Side-chain substitutions in a nanobody modelled against a DUF3244 domain

The target was a DUF3244 domain-containing protein from Bacteroidota: MKKLALVLGLFFGSFAFAQTVNDIPIKDIDVDYVQVIGTSRGLSTKMNIRLDFGQETKSISFKNGLKIKDEKGTTIKFNSMIDALNFMSANGYEFQFAYTSKENDDDAIYYILKRKK

The starting nanobody was: QVQLVETGGGLVQPGGSLRLSCAASGFIFSLRFMGWARQVPGKGLEWVSYIRSSGTTYYQDSVKGRFTISRDNAKSTVYLQMNSLKPEDTAVYYCATKLYDSSSGSFYFSWGQGTQVTVSS

The two are predicted to dock like this:
């Protein structure tokens, strides 16, 4: 009883200080590939940068957007594709390749990242 | 290397027409925003028109109905048809695209050298 409660307490403490995606510690997200998507609309060079952990997340909706938080619970916004790449590299992913394509008629750049073994 | 080369400028009387062309190379033209901006004497740069890869267009209010942007992806060329020209259309016209810089991880505008359009009696 005491040993089990102590282990659970330490485990919960560790989760409270991890970087998260939708309140799930990034290390516990069991996907091998992540896509970083950077878009720029119209006359702006301002980047909108998103992470895509699965095929169901191609919708651009604030209701369905990913919330990426640091260990203090502060929302992380990426300023560049390099900023996002460095974040994912620190979380066990490595760059594979980049490509460009359309994203709802926006200018877009995509990075494919693979989980390190 | 990226190149944007504007042609078709010149001197024209008010009410006249000109067609600007911009030949592009060094990037995947069919996937990119293409635009025209102008430098009016004594003022800064202002956007005139742009066309997205889909063909969707935008025009500033002062040129709507007079100017038409178009693109030919097979020739990697964007055009600006300028009709009913006015003296206030006098400017250097620049072709532009939005490109990605992998070292900064950000988009930026790339510009041509410009072509002079002069509307005068």
């Amino acid at each position: 009883m005491k040993k089990l409660a102590l282990v659970l307490g330490l485990f919960f403490g560790s989760f409270a200080f991890a970087q998260t995606v939708n309140d799930i510690p990034i290390k516990d997200i069991d996907v091998d590939y992540v896509q970083v998507i950077g878009t720029s609309r119209g006359l702006s060079t301002k980047m909108n940068i998103r992470l895509d952990f699965g095929q169901e997340t191609k919708s651009i909706s604030f209701k369905n957007g990913l919330k990426i938080k640091d260990e203090k619970g502060t929302t992380i916004k990426f300023n560049s594709m390099i900023d996002a790449l460095n974040f994912m590299s620190a979380n066990g992913y490595e760059f594979q390749f980049a490509y460009t394509s359309k994203e709802n008629d926006d200018d877009a750049i995509y990075y494919i990242l693979k989980r390190k073994k | 290397q990226v190149q944007l080369v504007e042609t078709g400028g010149g001197l024209v009387q008010p009410g006249g027409s000109l067609r600007l062309s911009c030949a592009a190379s060094g990037f995947i033209f069919s996937l990119r925003f293409m635009g025209w901006a102008r430098q009016v004497p004594g003022k800064g740069l202002e956007w005139v028109s742009y066309i997205r890869s889909s063909g969707t267009t935008y025009y500033q209010d002062s040129v709507k109905g007079r100017f038409t942007i178009s693109r030919d992806n097979a020739k990697s060329t964007v055009y600006l048809q300028m009709n009913s020209l006015k003296p206030e259309d006098t400017a250097v016209y620049y072709c532009a695209t939005k490109l990605y810089d992998s070292s900064s991880g950000s988009f930026y505008f790339s510009w041509g050298q410009g072509t002079q359009v002069t509307v005068s009696s």

The site combined target loops (Arg41 to Thr45, Met47, Asn79, Ser80, Asp105), strand residues (Ser40, Lys102, Asp107, Ile109, Tyr111) and the helical Met81 and Ile82. Numbering runs sequentially along each chain, without an antibody scheme. Every structure and outcome was computed, and none was confirmed by experiment. Each round altered the template, meaning the best nanobody so far, and was compared with it.

Round 1. S102R replaced a CDR3 serine that grazed the target's Ile82 and Tyr111. Predicted binding was essentially unchanged, and the template stayed. Arginine made the same faint contacts, apparently finding no partner for its charge.

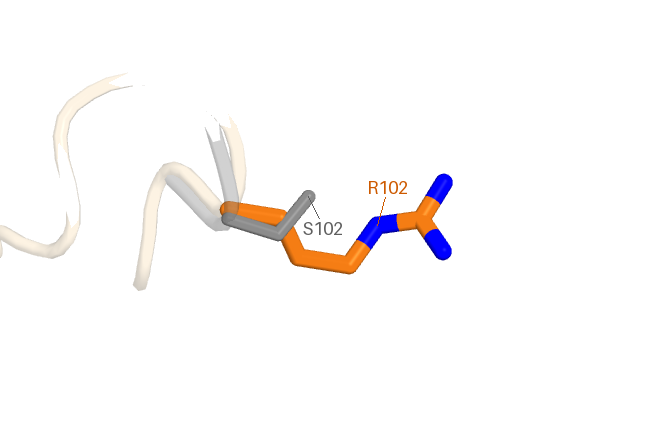
S102R, with no target residue near enough to draw; close-ups show old side chains gray, new ones orange and target residues blue. These views use one predicted model apiece and draw its polar contacts as dashes; only those that persist from model to model count as bonds in the text.

Round 2. K98Y replaced a CDR3 lysine that hydrogen-bonded to the target's Ser40, Gly42 and Ser44 backbone and formed a salt bridge with its Asp107. The variant was expected to be a far weaker binder and was dropped. No reliable pose emerged, probably because a bulky, neutral ring cannot replace an ammonium group among several oxygen atoms.

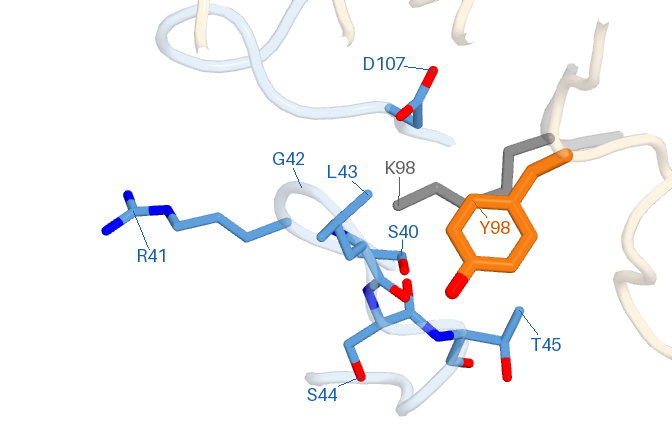
K98Y laid onto the template's pose, with target Ser40 to Thr45 and Asp107.

Round 3. Y100L changed a CDR3 tyrosine that rested against the target's Met81, Ile109 and Tyr111, hydrogen-bonding to the last. This was computed to be unfavorable and was not kept. The pose became uncertain; leucine lacks both the ring and the hydroxyl, and either may have mattered.

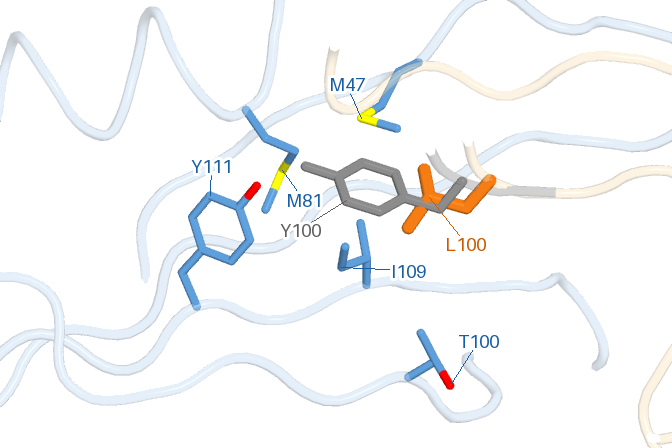
Y100L beside target Met81, Ile109 and Tyr111.

Round 4. Y100V, S102Q and S104R together replaced that tyrosine, Ser102, and Ser104, which brushed the target's Ser80 and Ile82. The combination was computed to be neutral, leaving the template in place. Valine touched the target's Thr100 and Ile109, glutamine also reached Thr100, and arginine made little contact. Tyrosine was thus dispensable in this setting, although compensation could not be traced to one substitution.

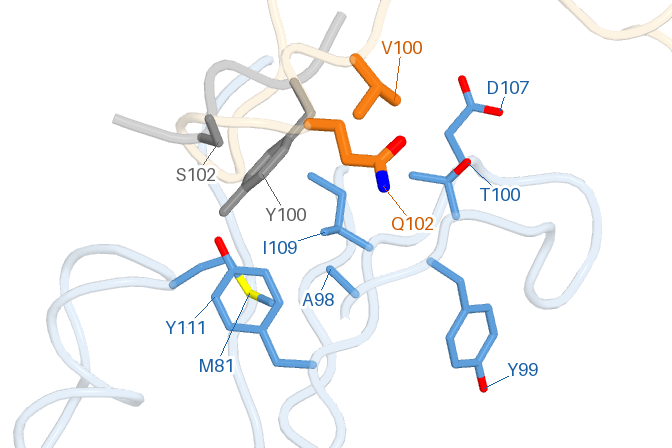
Y100V and S102Q near target Met81, Thr100, Ile109 and Tyr111.

Round 5. S106G removed a CDR3 side chain lying at the edge of the target's Met47, Asn79 and Ser80. Expected binding hardly moved, and serine stayed. Glycine only skimmed Met47, suggesting that the serine had contributed little.

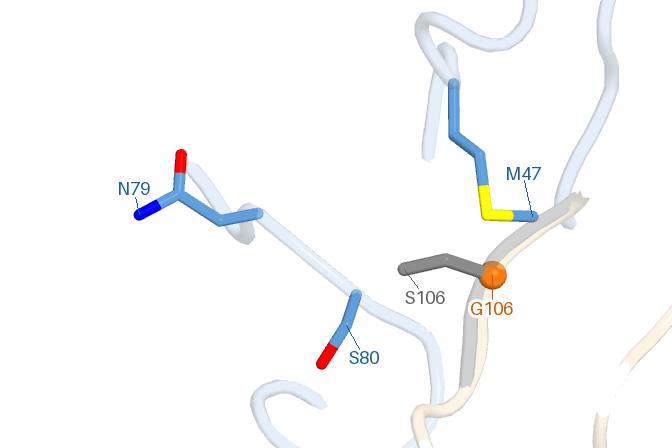
S106G with target Met47, Asn79 and Ser80.

Round 6. S106Y put a large ring in place of the same loosely engaged serine. The variant was expected to be a stronger binder and became the template. Tyrosine lay against the target's Asn79 and Ser80, a polar surface that may have suited its hydroxyl-bearing ring. Elsewhere, the nanobody's Leu31 gained a backbone hydrogen bond and Lys98 lost its salt bridge, so the cause was not necessarily local.

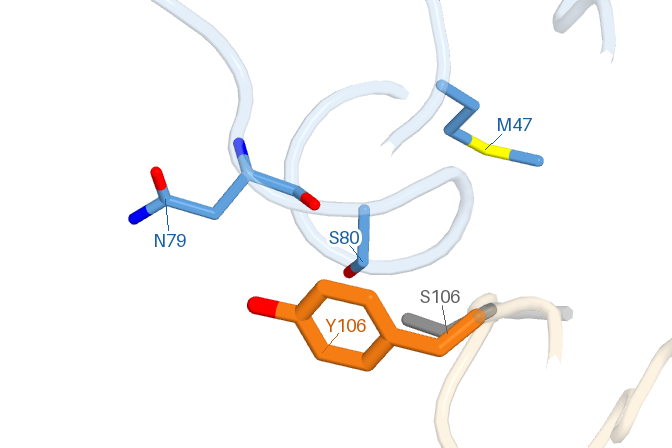
S106Y with target Met47, Asn79 and Ser80.

Round 7. F107L shortened a CDR3 phenylalanine nestled among the target's Ser40, Thr45, Met47, Asp107 and Ile109. The substitution was computed to be unfavorable, so phenylalanine remained. Leucine reached only Thr45 and Met47, and probably underfilled the space.

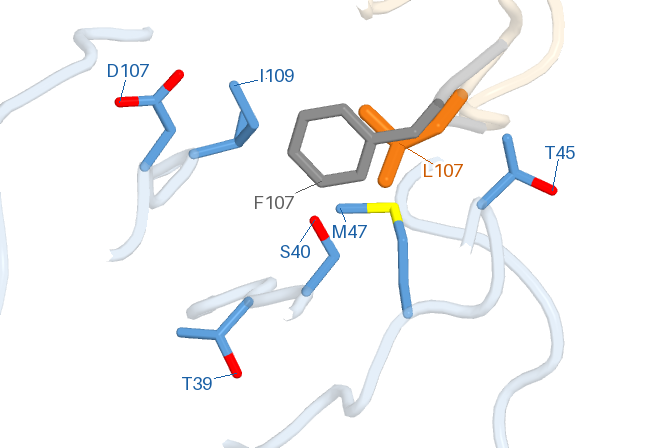
F107L among target Ser40, Thr45, Met47, Asp107 and Ile109.

Round 8. S54Y enlarged a CDR2 serine that hydrogen-bonded to the target's Asp105. A far weaker binder was expected, and the template stood. No pose could be assigned with confidence; tyrosine likely crowded the loop and held its hydroxyl too far out to keep the bond.

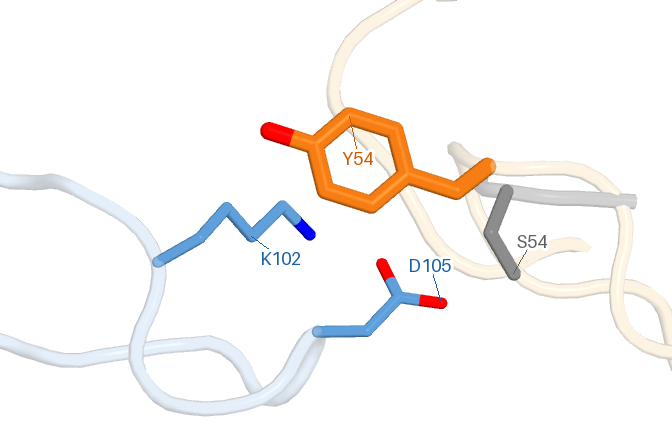
S54Y near target Lys102 and Asp105.

Round 9. L31V trimmed a CDR1 leucine whose backbone hydrogen-bonded to the target's Lys102. The computed effect was negligible, and leucine stayed. Valine kept the bond, as suits a contact made by the main chain.

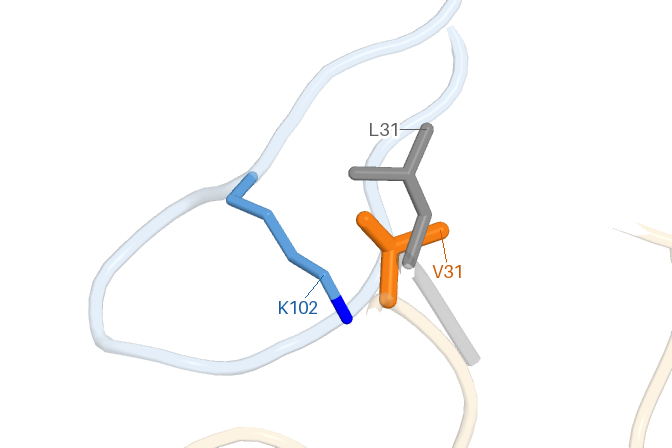
L31V next to target Lys102.

Round 10. Y100I revisited the tyrosine, which now contacted the target's Met47, Met81 and Ile109 and still hydrogen-bonded to Tyr111. It was computed to be strongly unfavorable and was discarded. As with leucine, no dependable pose resulted. An aliphatic side chain seemed a poor replacement on its own, since valine had been tolerated only alongside other substitutions.

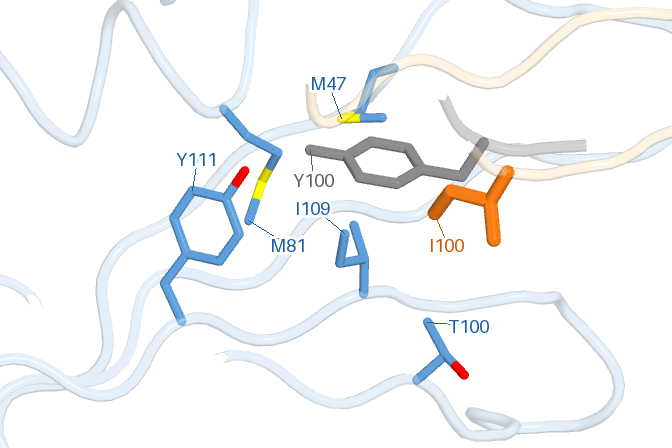
Y100I with target Met47, Met81, Ile109 and Tyr111.

Round 11. F109D introduced an acid where a CDR3 phenylalanine covered the target's Leu43 and Thr45. The variant was expected to be a much weaker binder and was set aside. Its placement was unreliable, plausibly because a carboxylate gives up water at great cost beside a leucine.

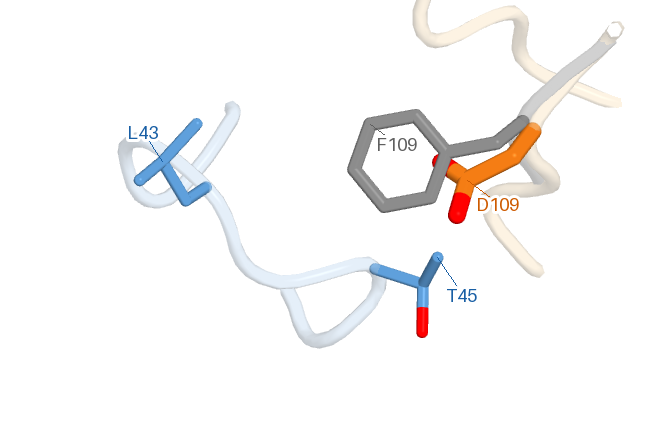
F109D laid onto the template's pose, with target Leu43 and Thr45.

Round 12. R52H replaced a CDR2 arginine that leaned on the target's Asp105 and formed a salt bridge with its Asp106. Computed to be strongly favorable, it became the template. Histidine gave up the salt bridge but still lay against Asp105 and hydrogen-bonded to its backbone, while the nanobody's Leu31 traded its hydrogen bond for packing against target residues Thr100 to Lys102. The compact ring may have fitted this loop better than a long, flexible cation.

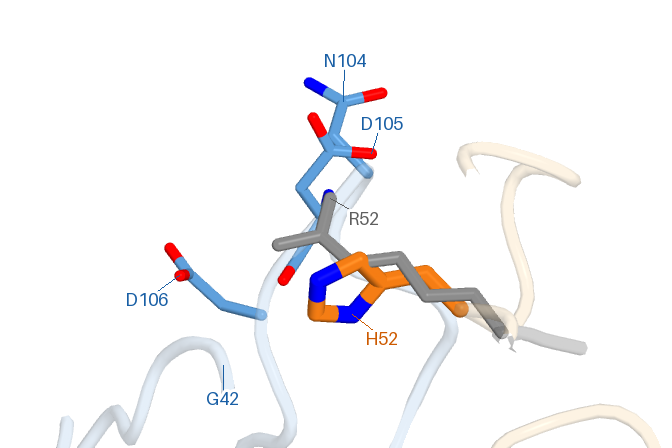
R52H near target Asn104, Asp105 and Asp106.

Round 13. F33Y added a hydroxyl to a CDR1 phenylalanine that sat on the target's Gly42 and Leu43 and made a backbone hydrogen bond to Asp107. The result was expected to be a far weaker binder, and it was not adopted. Tyrosine gained hydrogen bonds to the backbone of Gly42 and Asp105, but the Asp107 bond disappeared, as did CDR1 contacts with the target's Thr100 and Ser101. Accommodating the hydroxyl may have displaced CDR1.

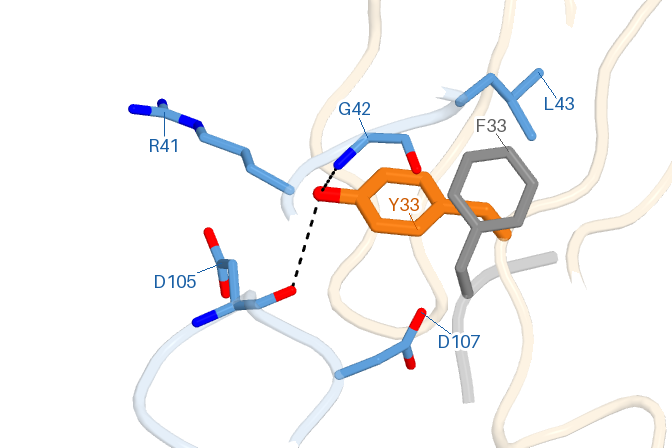
F33Y with target Gly42, Leu43, Asp105 and Asp107.

Round 14. T56N exchanged a CDR2 threonine that touched and hydrogen-bonded to the target's Asp105. Predicted binding held level, so the template was retained. Asparagine preserved both interactions, suggesting that either small donor would serve.

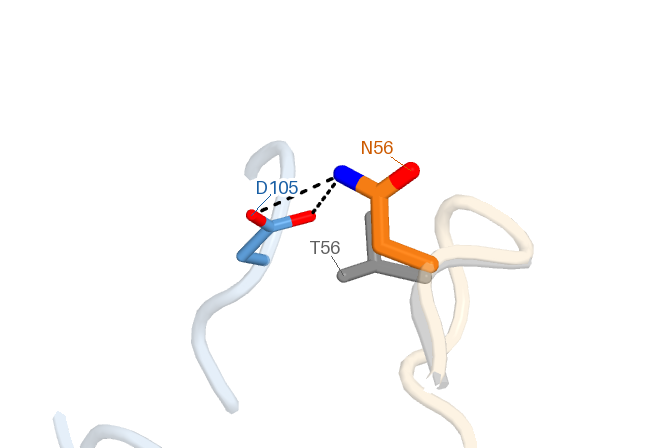
T56N beside target Asp105.

Round 15. F33I, T56N and Y106S together altered the residues facing the target's Gly42 and Leu43, its Asp105, and its Asn79 and Ser80, respectively. This variant was expected to be a stronger binder, and all three were carried forward. Isoleucine kept the packing without the backbone bond to Asp107, asparagine kept its hydrogen bond, and the restored serine made only slight contact. The nanobody's Leu31 regained its bond to the target's Lys102, though Arg32 came near that like charge. T56N alone had been neutral, but neither of the others was isolated, and the contacts did not clearly explain the gain.

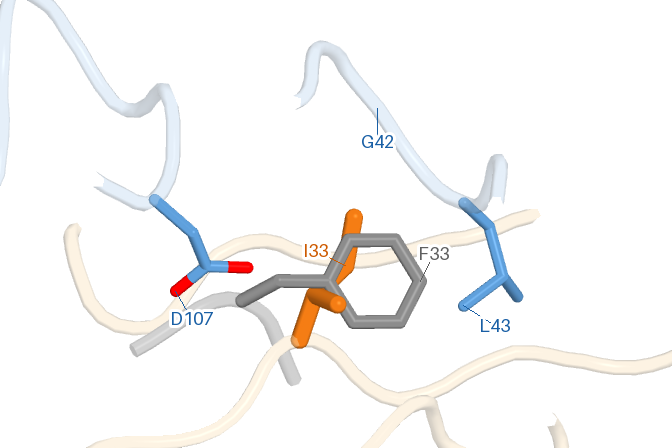
F33I with target Gly42, Leu43 and Asp107.

Round 16. S104T added a methyl group to a CDR3 serine whose backbone hydrogen-bonded to the target's Ser80. No real change was computed, and serine stayed. The bond survived, presumably because it did not involve the side chain.

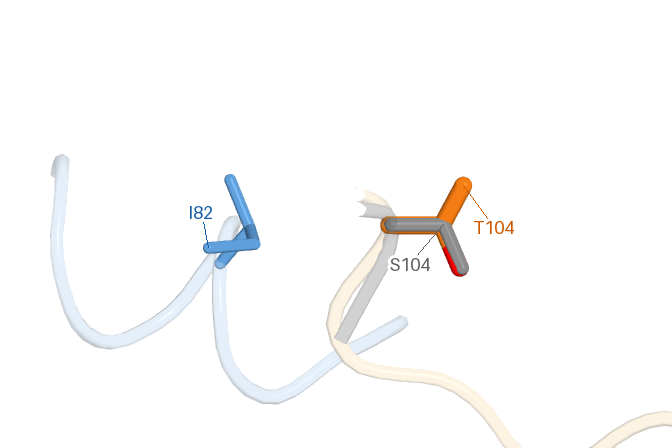
S104T near target Ile82.

Round 17. S106F placed a ring where serine again only brushed the target's Met47, Asn79 and Ser80. This was computed to be unfavorable and was not retained. Phenylalanine contacted Asn79 and Ser80 as tyrosine had, while the nanobody's Lys98 lost touch with the target's Leu43. The missing hydroxyl or the different template could explain the contrast with round 6.

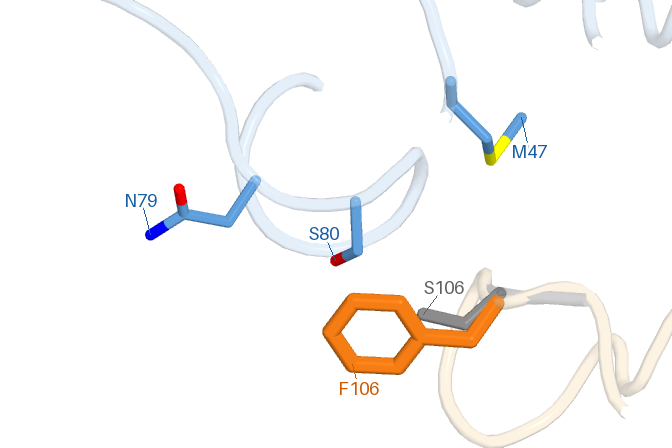
S106F with target Met47, Asn79 and Ser80.

The best design came from round 15, carried F33I, R52H and T56N, and was expected to be a far stronger binder than the starting nanobody: QVQLVETGGGLVQPGGSLRLSCAASGFIFSLRIMGWARQVPGKGLEWVSYIHSSGNTYYQDSVKGRFTISRDNAKSTVYLQMNSLKPEDTAVYYCATKLYDSSSGSFYFSWGQGTQVTVSS

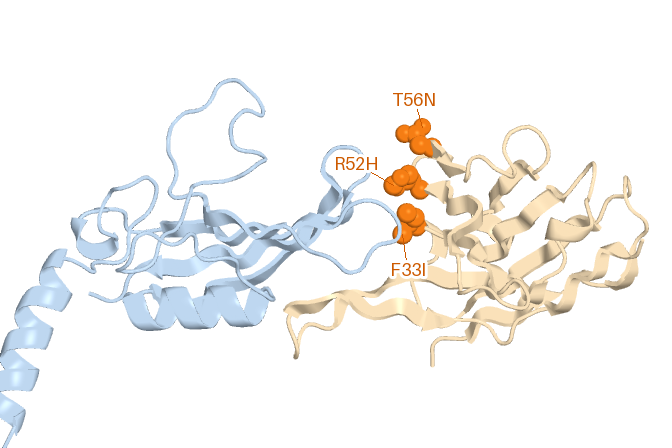
The final complex, with target pale blue, nanobody pale orange and side chains differing from the start as orange spheres.

Against this target, the predictions favor an interface carried by CDR3. Nanobody position 98 needs lysine to engage the target's Ser40 to Ser44 loop and Asp107. Phenylalanine suits both position 107, against the target's Met47 and Ile109, and position 109, against its Leu43. Tyrosine is the safest choice at 100, facing the target's Met81 and Tyr111. Around the target's Asp105, the predictions favor compact hydrogen-bond donors: histidine at 52, serine at 54, and threonine or asparagine at 56. Position 33 suits a nonpolar side chain over the target's Gly42 and Leu43. Positions 31, 102 and 104 tolerated the substitutions tried, while the value of a ring at 106 depended on the ring or its setting. The predictions argue against tyrosine at 33, 54 or 98, an acid at 109, leucine at 107, and a lone aliphatic substitution at 100.